Target, a DUF4254 domain-containing protein from Nocardia (possibly one domain of it): MLRSARALAELHTRRAQVADPILIAEIDCRRGELIDDINEWVERELPGYRTGVALRTDVLGPMVDRMAGSWVAANRAIDRDGARSDTTHKHWYHLAELVDGYTDLVSGVATPPAR

Starting design, a 64-residue minibinder: SGIDELERFKPIAKLWKQAQELFEKAYKLNKGNEEGDEDIEEEMEELEAEAKELLQEARDMLEA

This is the structural model for those sequences.
Amino acid sequence: MLRSARALAELHTRRAQVADPILIAEIDCRRGELIDDINEWVERELPGYRTGVALRTDVLGPMVDRMAGSWVAANRAIDRDGARSDTTHKHWYHLAELVDGYTDLVSGVATPPAR
Amino acid sequence: SGIDELERFKPIAKLWKQAQELFEKAYKLNKGNEEGDEDIEEEMEELEAEAKELLQEARDMLEA
Repeated sequence: MLRSARALAELHTRRAQVADPILIAEIDCRRGELIDDINEWVERELPGYRTGVALRTDVLGPMVDRMAGSWVAANRAIDRDGARSDTTHKHWYHLAELVDGYTDLVSGVATPPAR
Repeated sequence: SGIDELERFKPIAKLWKQAQELFEKAYKLNKGNEEGDEDIEEEMEELEAEAKELLQEARDMLEA
């Protein structure tokens, strides 16, 4: 999972640096493959997780991708607009919301809800 | 185990959250510093420097 998160961050970095629509589409295709890899990892590594239905297998991949994208956008905004700009503030606020969502998801996987 | 892998990403996300909190403080100080007070400017710079150190730590962990 962590290797895919790193790869997604690298892809988001490259995406921000290119303008060619063909290259962007290739990057987005590769992001989709990594998202699928994470979701398949969830199915494979958590198949017997207490109830067998506690975690939707299609949630984590997109969440990790959004976190990686927001991380890259926030860092880029610091470099381009400065740490104090409204744009930078919006990106960091959005990343913090995603981190809270990830923390809640992981807590739910570790302590499954009653059915 | 898969749960252990989920827990390995959490320290990185925590550093991201901590950095955000410091940037948020600097952002709010900047909004209130219309007069350009040098002491407030210095505090904002210290908050930003600390936040950037946390970001570098998070980057190092992600790339390790």

The site was largely helical. The binder's first helix ran from target Trp41 and Tyr102, past Val99 and Trp92, to His89 and Asp86. Its second helix returned from the target loop bearing Ala83 and Arg84, past Trp71, to Arg6. All structures and outcomes were computed, and none was measured experimentally. Each trial was compared with the parent, the best design up to that point.

Trial 1 put asparagine in place of binder Glu63, whose backbone hydrogen-bonded to target Arg6. The mutation likely made the binder neither tighter nor looser than the parent. Asn63 kept the bond, which needs no particular side chain, and also rested against Arg6.

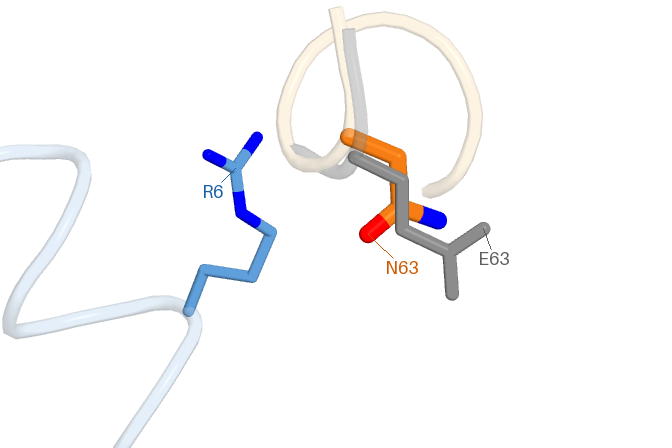
Asparagine (orange) in place of binder Glu63 (gray), with target Arg6 (blue). In every panel, a dashed line is a polar contact in that particular model; the description keeps to bonds found in a majority of the models.

Trial 2 put serine in place of the binder's terminal Ala64, which grazed target Arg6. Predicted binding was about the same. Ser64 formed a backbone hydrogen bond to Arg6, perhaps worth little at a flexible chain end.

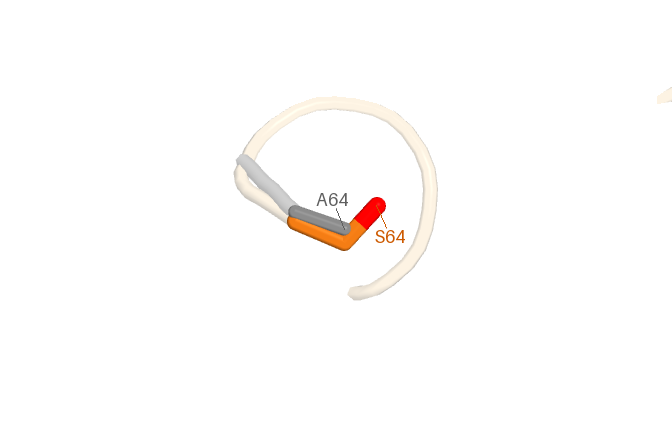
Serine in place of binder Ala64, with no target residue close enough to draw.

Trial 3 put asparagine in place of binder Phe23, which lay against target Ile78, Ala83 and Trp92. According to the prediction, the binder became worse at holding the target. Asn23 reached only Trp92, and the second helix lost contacts with target Trp71 and Asn75, although binder Arg8 gained one with Leu2. A small polar group probably could not fill this hydrophobic patch.

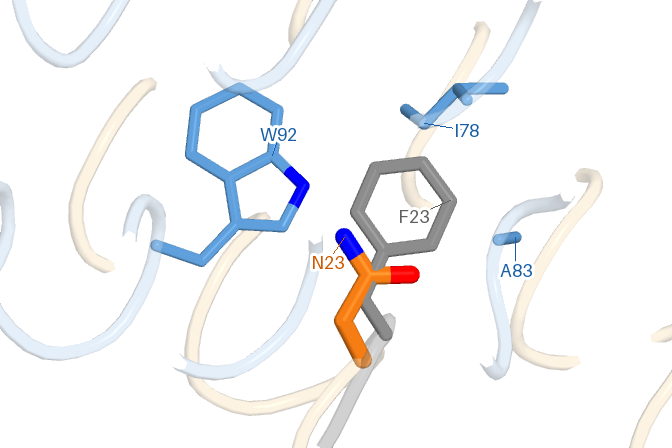
Asparagine in place of binder Phe23, with target Ile78, Ala83 and Trp92.

Trial 4 put lysine in place of both binder Glu24, hydrogen-bonded to target His89, and Glu48, which lay against target Ala83 and formed a salt bridge with Arg84. The modelled interface was far less stable, and the binder could not be placed reliably. Repulsion between Lys48 and Arg84 was a plausible cause, but neither mutation was tested alone.

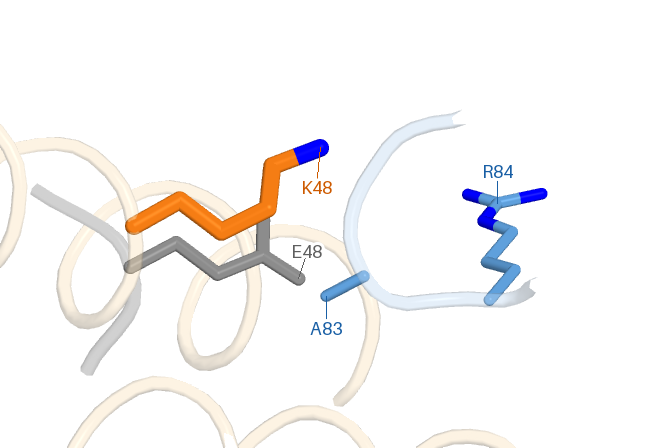
Lysine in place of binder Glu48, with target Ala83 and Arg84.

Trial 5 put glutamine in place of binder Lys14, which had no consistent contact with the target. This likely made the binder tighter, and the variant became the parent. Gln14 had no consistent contact either, so the contacts did not explain the gain.

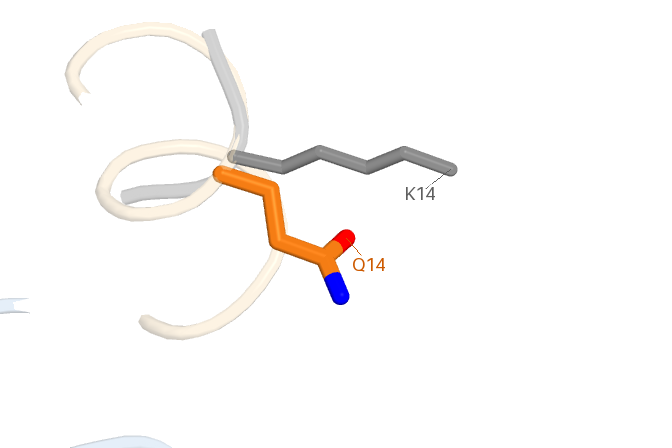
Glutamine in place of binder Lys14, with no target residue close enough to draw.

Trial 6 put serine in place of binder Ala13, which sat against target Val99. Computed binding was essentially unchanged. Ser13 kept the contact, probably because it is nearly as small as alanine, and binder Glu5 gained a hydrogen bond to the backbone of target Met1.

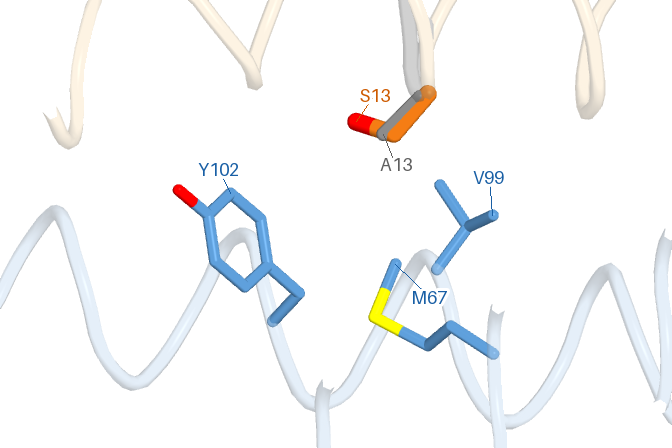
Serine in place of binder Ala13, with target Met67, Val99 and Tyr102.

Trial 7 put valine in place of binder Lys31 and aspartate in place of Glu41, residues that formed salt bridges with target Asp86 and Arg84, respectively. The binder was predicted to hold the target less well. Val31 lost touch with the target, and Asp41 only brushed Arg84. Valine lacks charge and aspartate has less reach than glutamate, so either lost bridge could have been responsible.

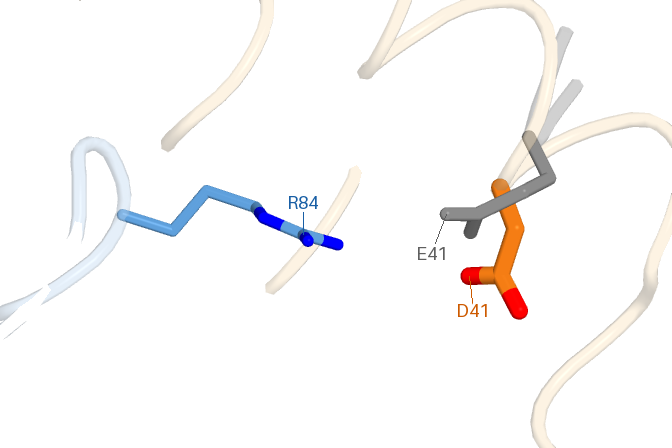
Aspartate in place of binder Glu41, with target Arg84.

Trial 8 put phenylalanine in place of binder Ala13, beside target Val99, and arginine in place of Gln20, which rested on target Trp92 and Ala96. The modelled interface was less stable. Phe13 reached Met67 and Tyr102 as well as Val99, but binder Phe9 and Trp16 lost Met67, and Leu6 lost Val109. Arg20 kept only Trp92. The new ring may have displaced its neighbors, although the arginine could also have contributed.

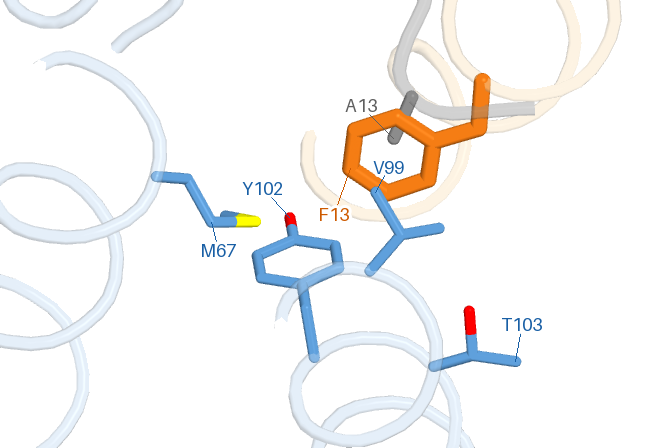
Phenylalanine in place of binder Ala13, with target Met67, Val99, Tyr102 and Thr103.

Trial 9 again put asparagine in place of binder Glu63, which in this parent only skimmed target Arg6. The binder was likely neither tighter nor looser. Asn63 was equally marginal, suggesting that this side chain mattered little.

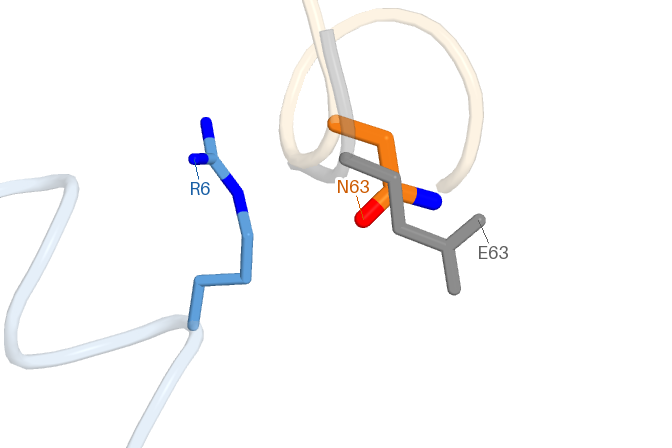
Asparagine in place of binder Glu63, with target Arg6.

Trial 10 put aspartate in place of binder Glu45, at the fringe of target Arg84. Predicted binding stayed about the same. Asp45 formed a salt bridge with Arg84, and binder Glu5 bonded to the backbone of target Met1. With binder Glu41 and Glu48 already paired to that arginine, another acid was perhaps redundant.

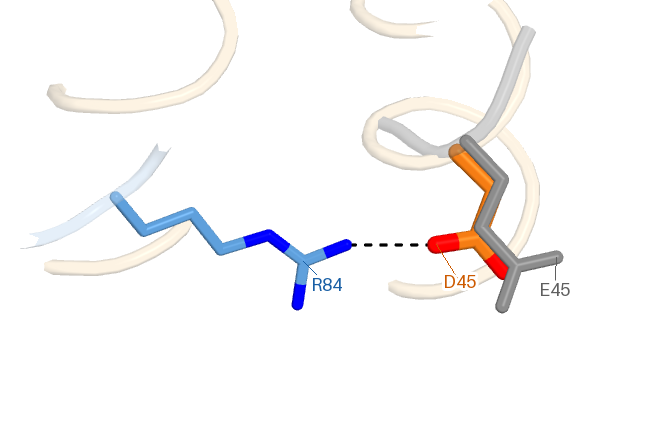
Aspartate in place of binder Glu45, with target Arg84.

Trial 11 put leucine in place of binder Lys10, which lightly touched target Tyr102 and Val106, and alanine in place of Glu24, by then only grazing target His89. According to the prediction, the binder held the target better, and it became the parent. Leu10 settled against Tyr102 and Thr103, while Ala24 remained marginal. Added nonpolar packing was a likely reason, though the mutations were not separated.

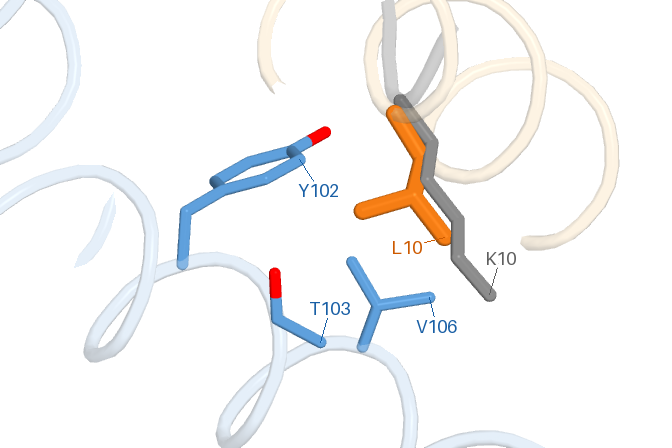
Leucine in place of binder Lys10, with target Tyr102, Thr103 and Val106.

Trial 12 put tyrosine in place of binder Lys17, which lay along target Val99 and formed a salt bridge with Asp100, and arginine in place of Glu48, the partner of target Ala83 and Arg84. The computed interface was far less stable, with no dependable binding arrangement. As in trial 4, a positive charge had been introduced where Glu48 met Arg84, suggesting repulsion, but removing the charge of Lys17 may also have mattered.

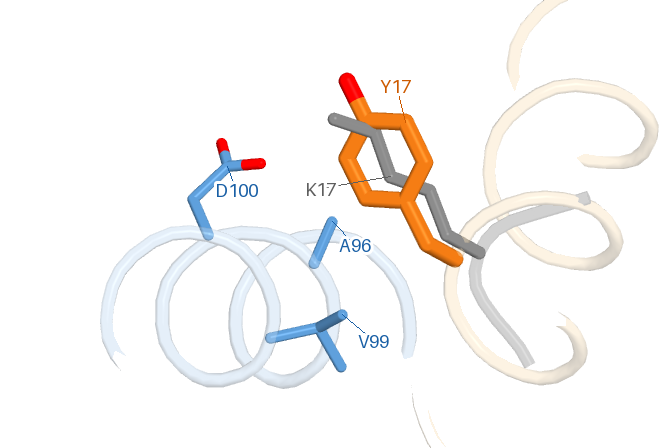
Tyrosine in place of binder Lys17, with target Ala96, Val99 and Asp100.

Trial 13 put methionine in place of binder Ala24, which brushed target His89, and serine in place of Glu41, salt-bridged to target Arg84. The pair likely made the binder looser. Met24 lay against His89, but Ser41 had no lasting contact. The lost bridge, shared with trial 7, was a plausible but unisolated cause.

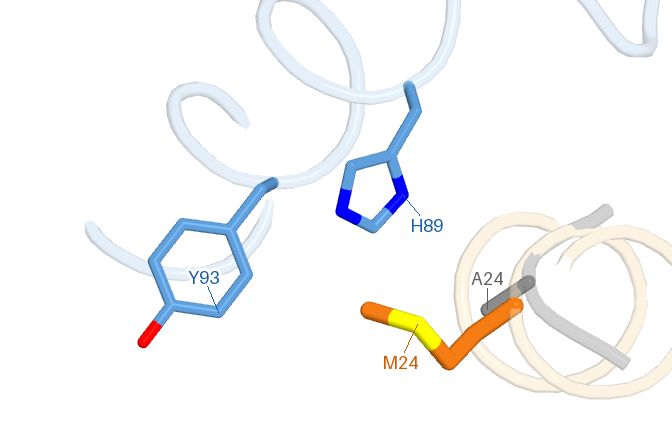
Methionine in place of binder Ala24, with target His89 and Tyr93.

Trial 14 put asparagine in place of binder Glu7, which skirted target Val106 and Ala110. Modelled binding was about the same. Asn7 only grazed Val106, consistent with a peripheral position. Binder Ile3 and Ile12 gained contacts with target Tyr49 and Leu2, while Leu6 lost Leu60.

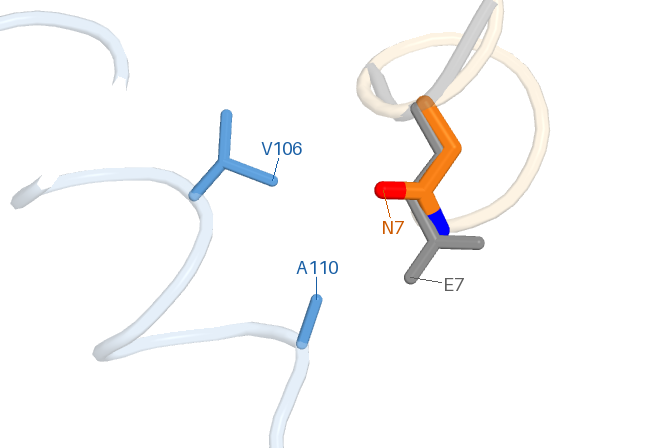
Asparagine in place of binder Glu7, with target Val106 and Ala110.

Trial 15 put valine in place of binder Ile3, in light contact with target Leu46, Val109 and Ala110. The binder was predicted to be no better or worse at holding the target. Val3 rested on Ala110, binder Ile12 reached target Leu2, and Leu62 lost its backbone bond to target Arg6. Either branched hydrophobic residue apparently suited this edge.

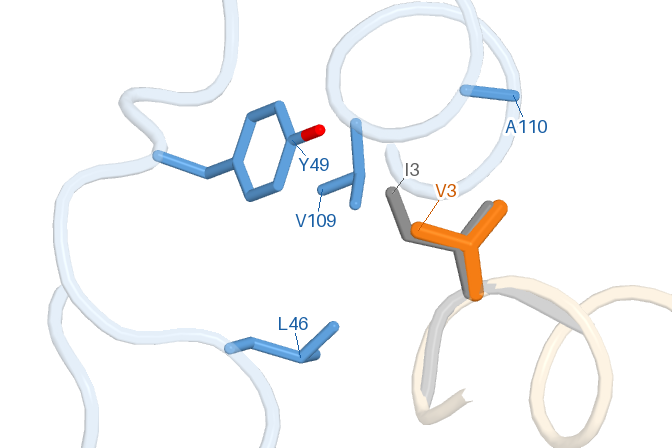
Valine in place of binder Ile3, with target Leu46, Tyr49, Val109 and Ala110.

Trial 16 put asparagine in place of binder Leu55, which lay against target Trp71 and Trp92. The modelled interface was far more stable, and the variant became the parent. Asn55 hydrogen-bonded to target Trp71 and Asn75 while still touching Trp92. Binder Ala19 gained contact with Trp92, and Leu62 traded its backbone bond to Arg6 for contacts with target Ala5 and Trp71. The amide probably satisfied polar groups that leucine could not, and may have let the helices sit closer to the target.

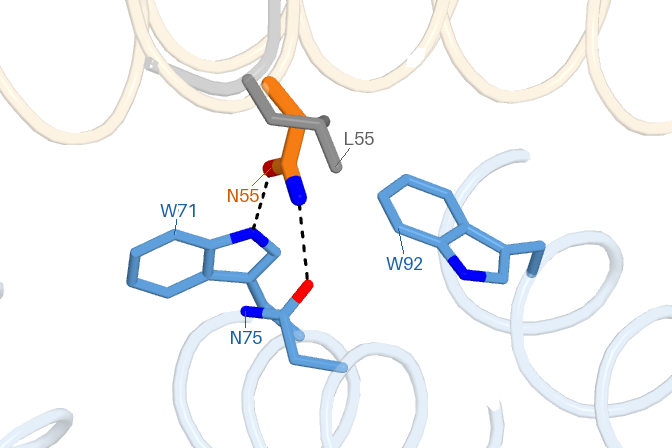
Asparagine in place of binder Leu55, with target Trp71, Asn75 and Trp92.

Trial 17 put glutamate in place of binder Asn30, which leaned on target Arg84. This likely left the binder neither tighter nor looser. Glu30 formed a salt bridge with Arg84 while binder Glu41 lost its own, so one acid appeared simply to substitute for another.

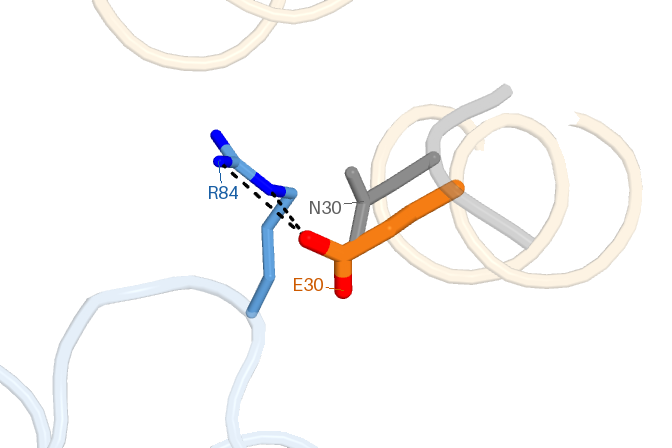
Glutamate in place of binder Asn30, with target Arg84.

The best design came from trial 16 and carried Leu10, Gln14, Ala24 and Asn55. It was predicted to bind far better than the starting design, with a confidently modelled interface.

Final design: SGIDELERFLPIAQLWKQAQELFAKAYKLNKGNEEGDEDIEEEMEELEAEAKELNQEARDMLEA

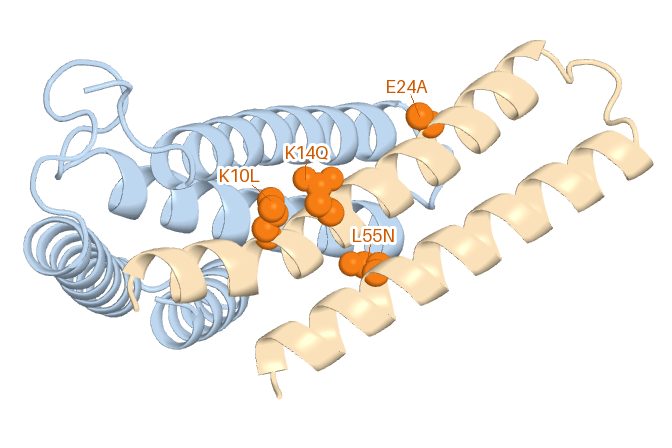
The final complex, with the target in pale blue, the binder in pale orange and side chains differing from the start as orange spheres.

Overall, the predictions favored a hydrophobic first helix face, with binder Phe23 against target Ile78, Ala83 and Trp92, and a small residue at position 13 beside Val99. Binder Leu6, Phe9 and Trp16 covered the surface around target Met67 and Tyr102 but were never varied. Leucine at binder position 10 was favored together with alanine at 24, and glutamine at 14 for no evident reason. The clearest gain came from a small amide at position 55, bonding to target Trp71 and Asn75.

The predictions also favored keeping complementary charges: binder Glu41 and Glu48 at target Arg84, Lys31 at Asp86, and Lys17 at Asp100. Extra acids near Arg84 and modest changes at the binder's ends brought no benefit. A small polar residue at binder position 23 was disfavored. So, on evidence from paired mutations only, were bulk at 13, a shorter side chain at 41 and, most severely, positive charge at 48.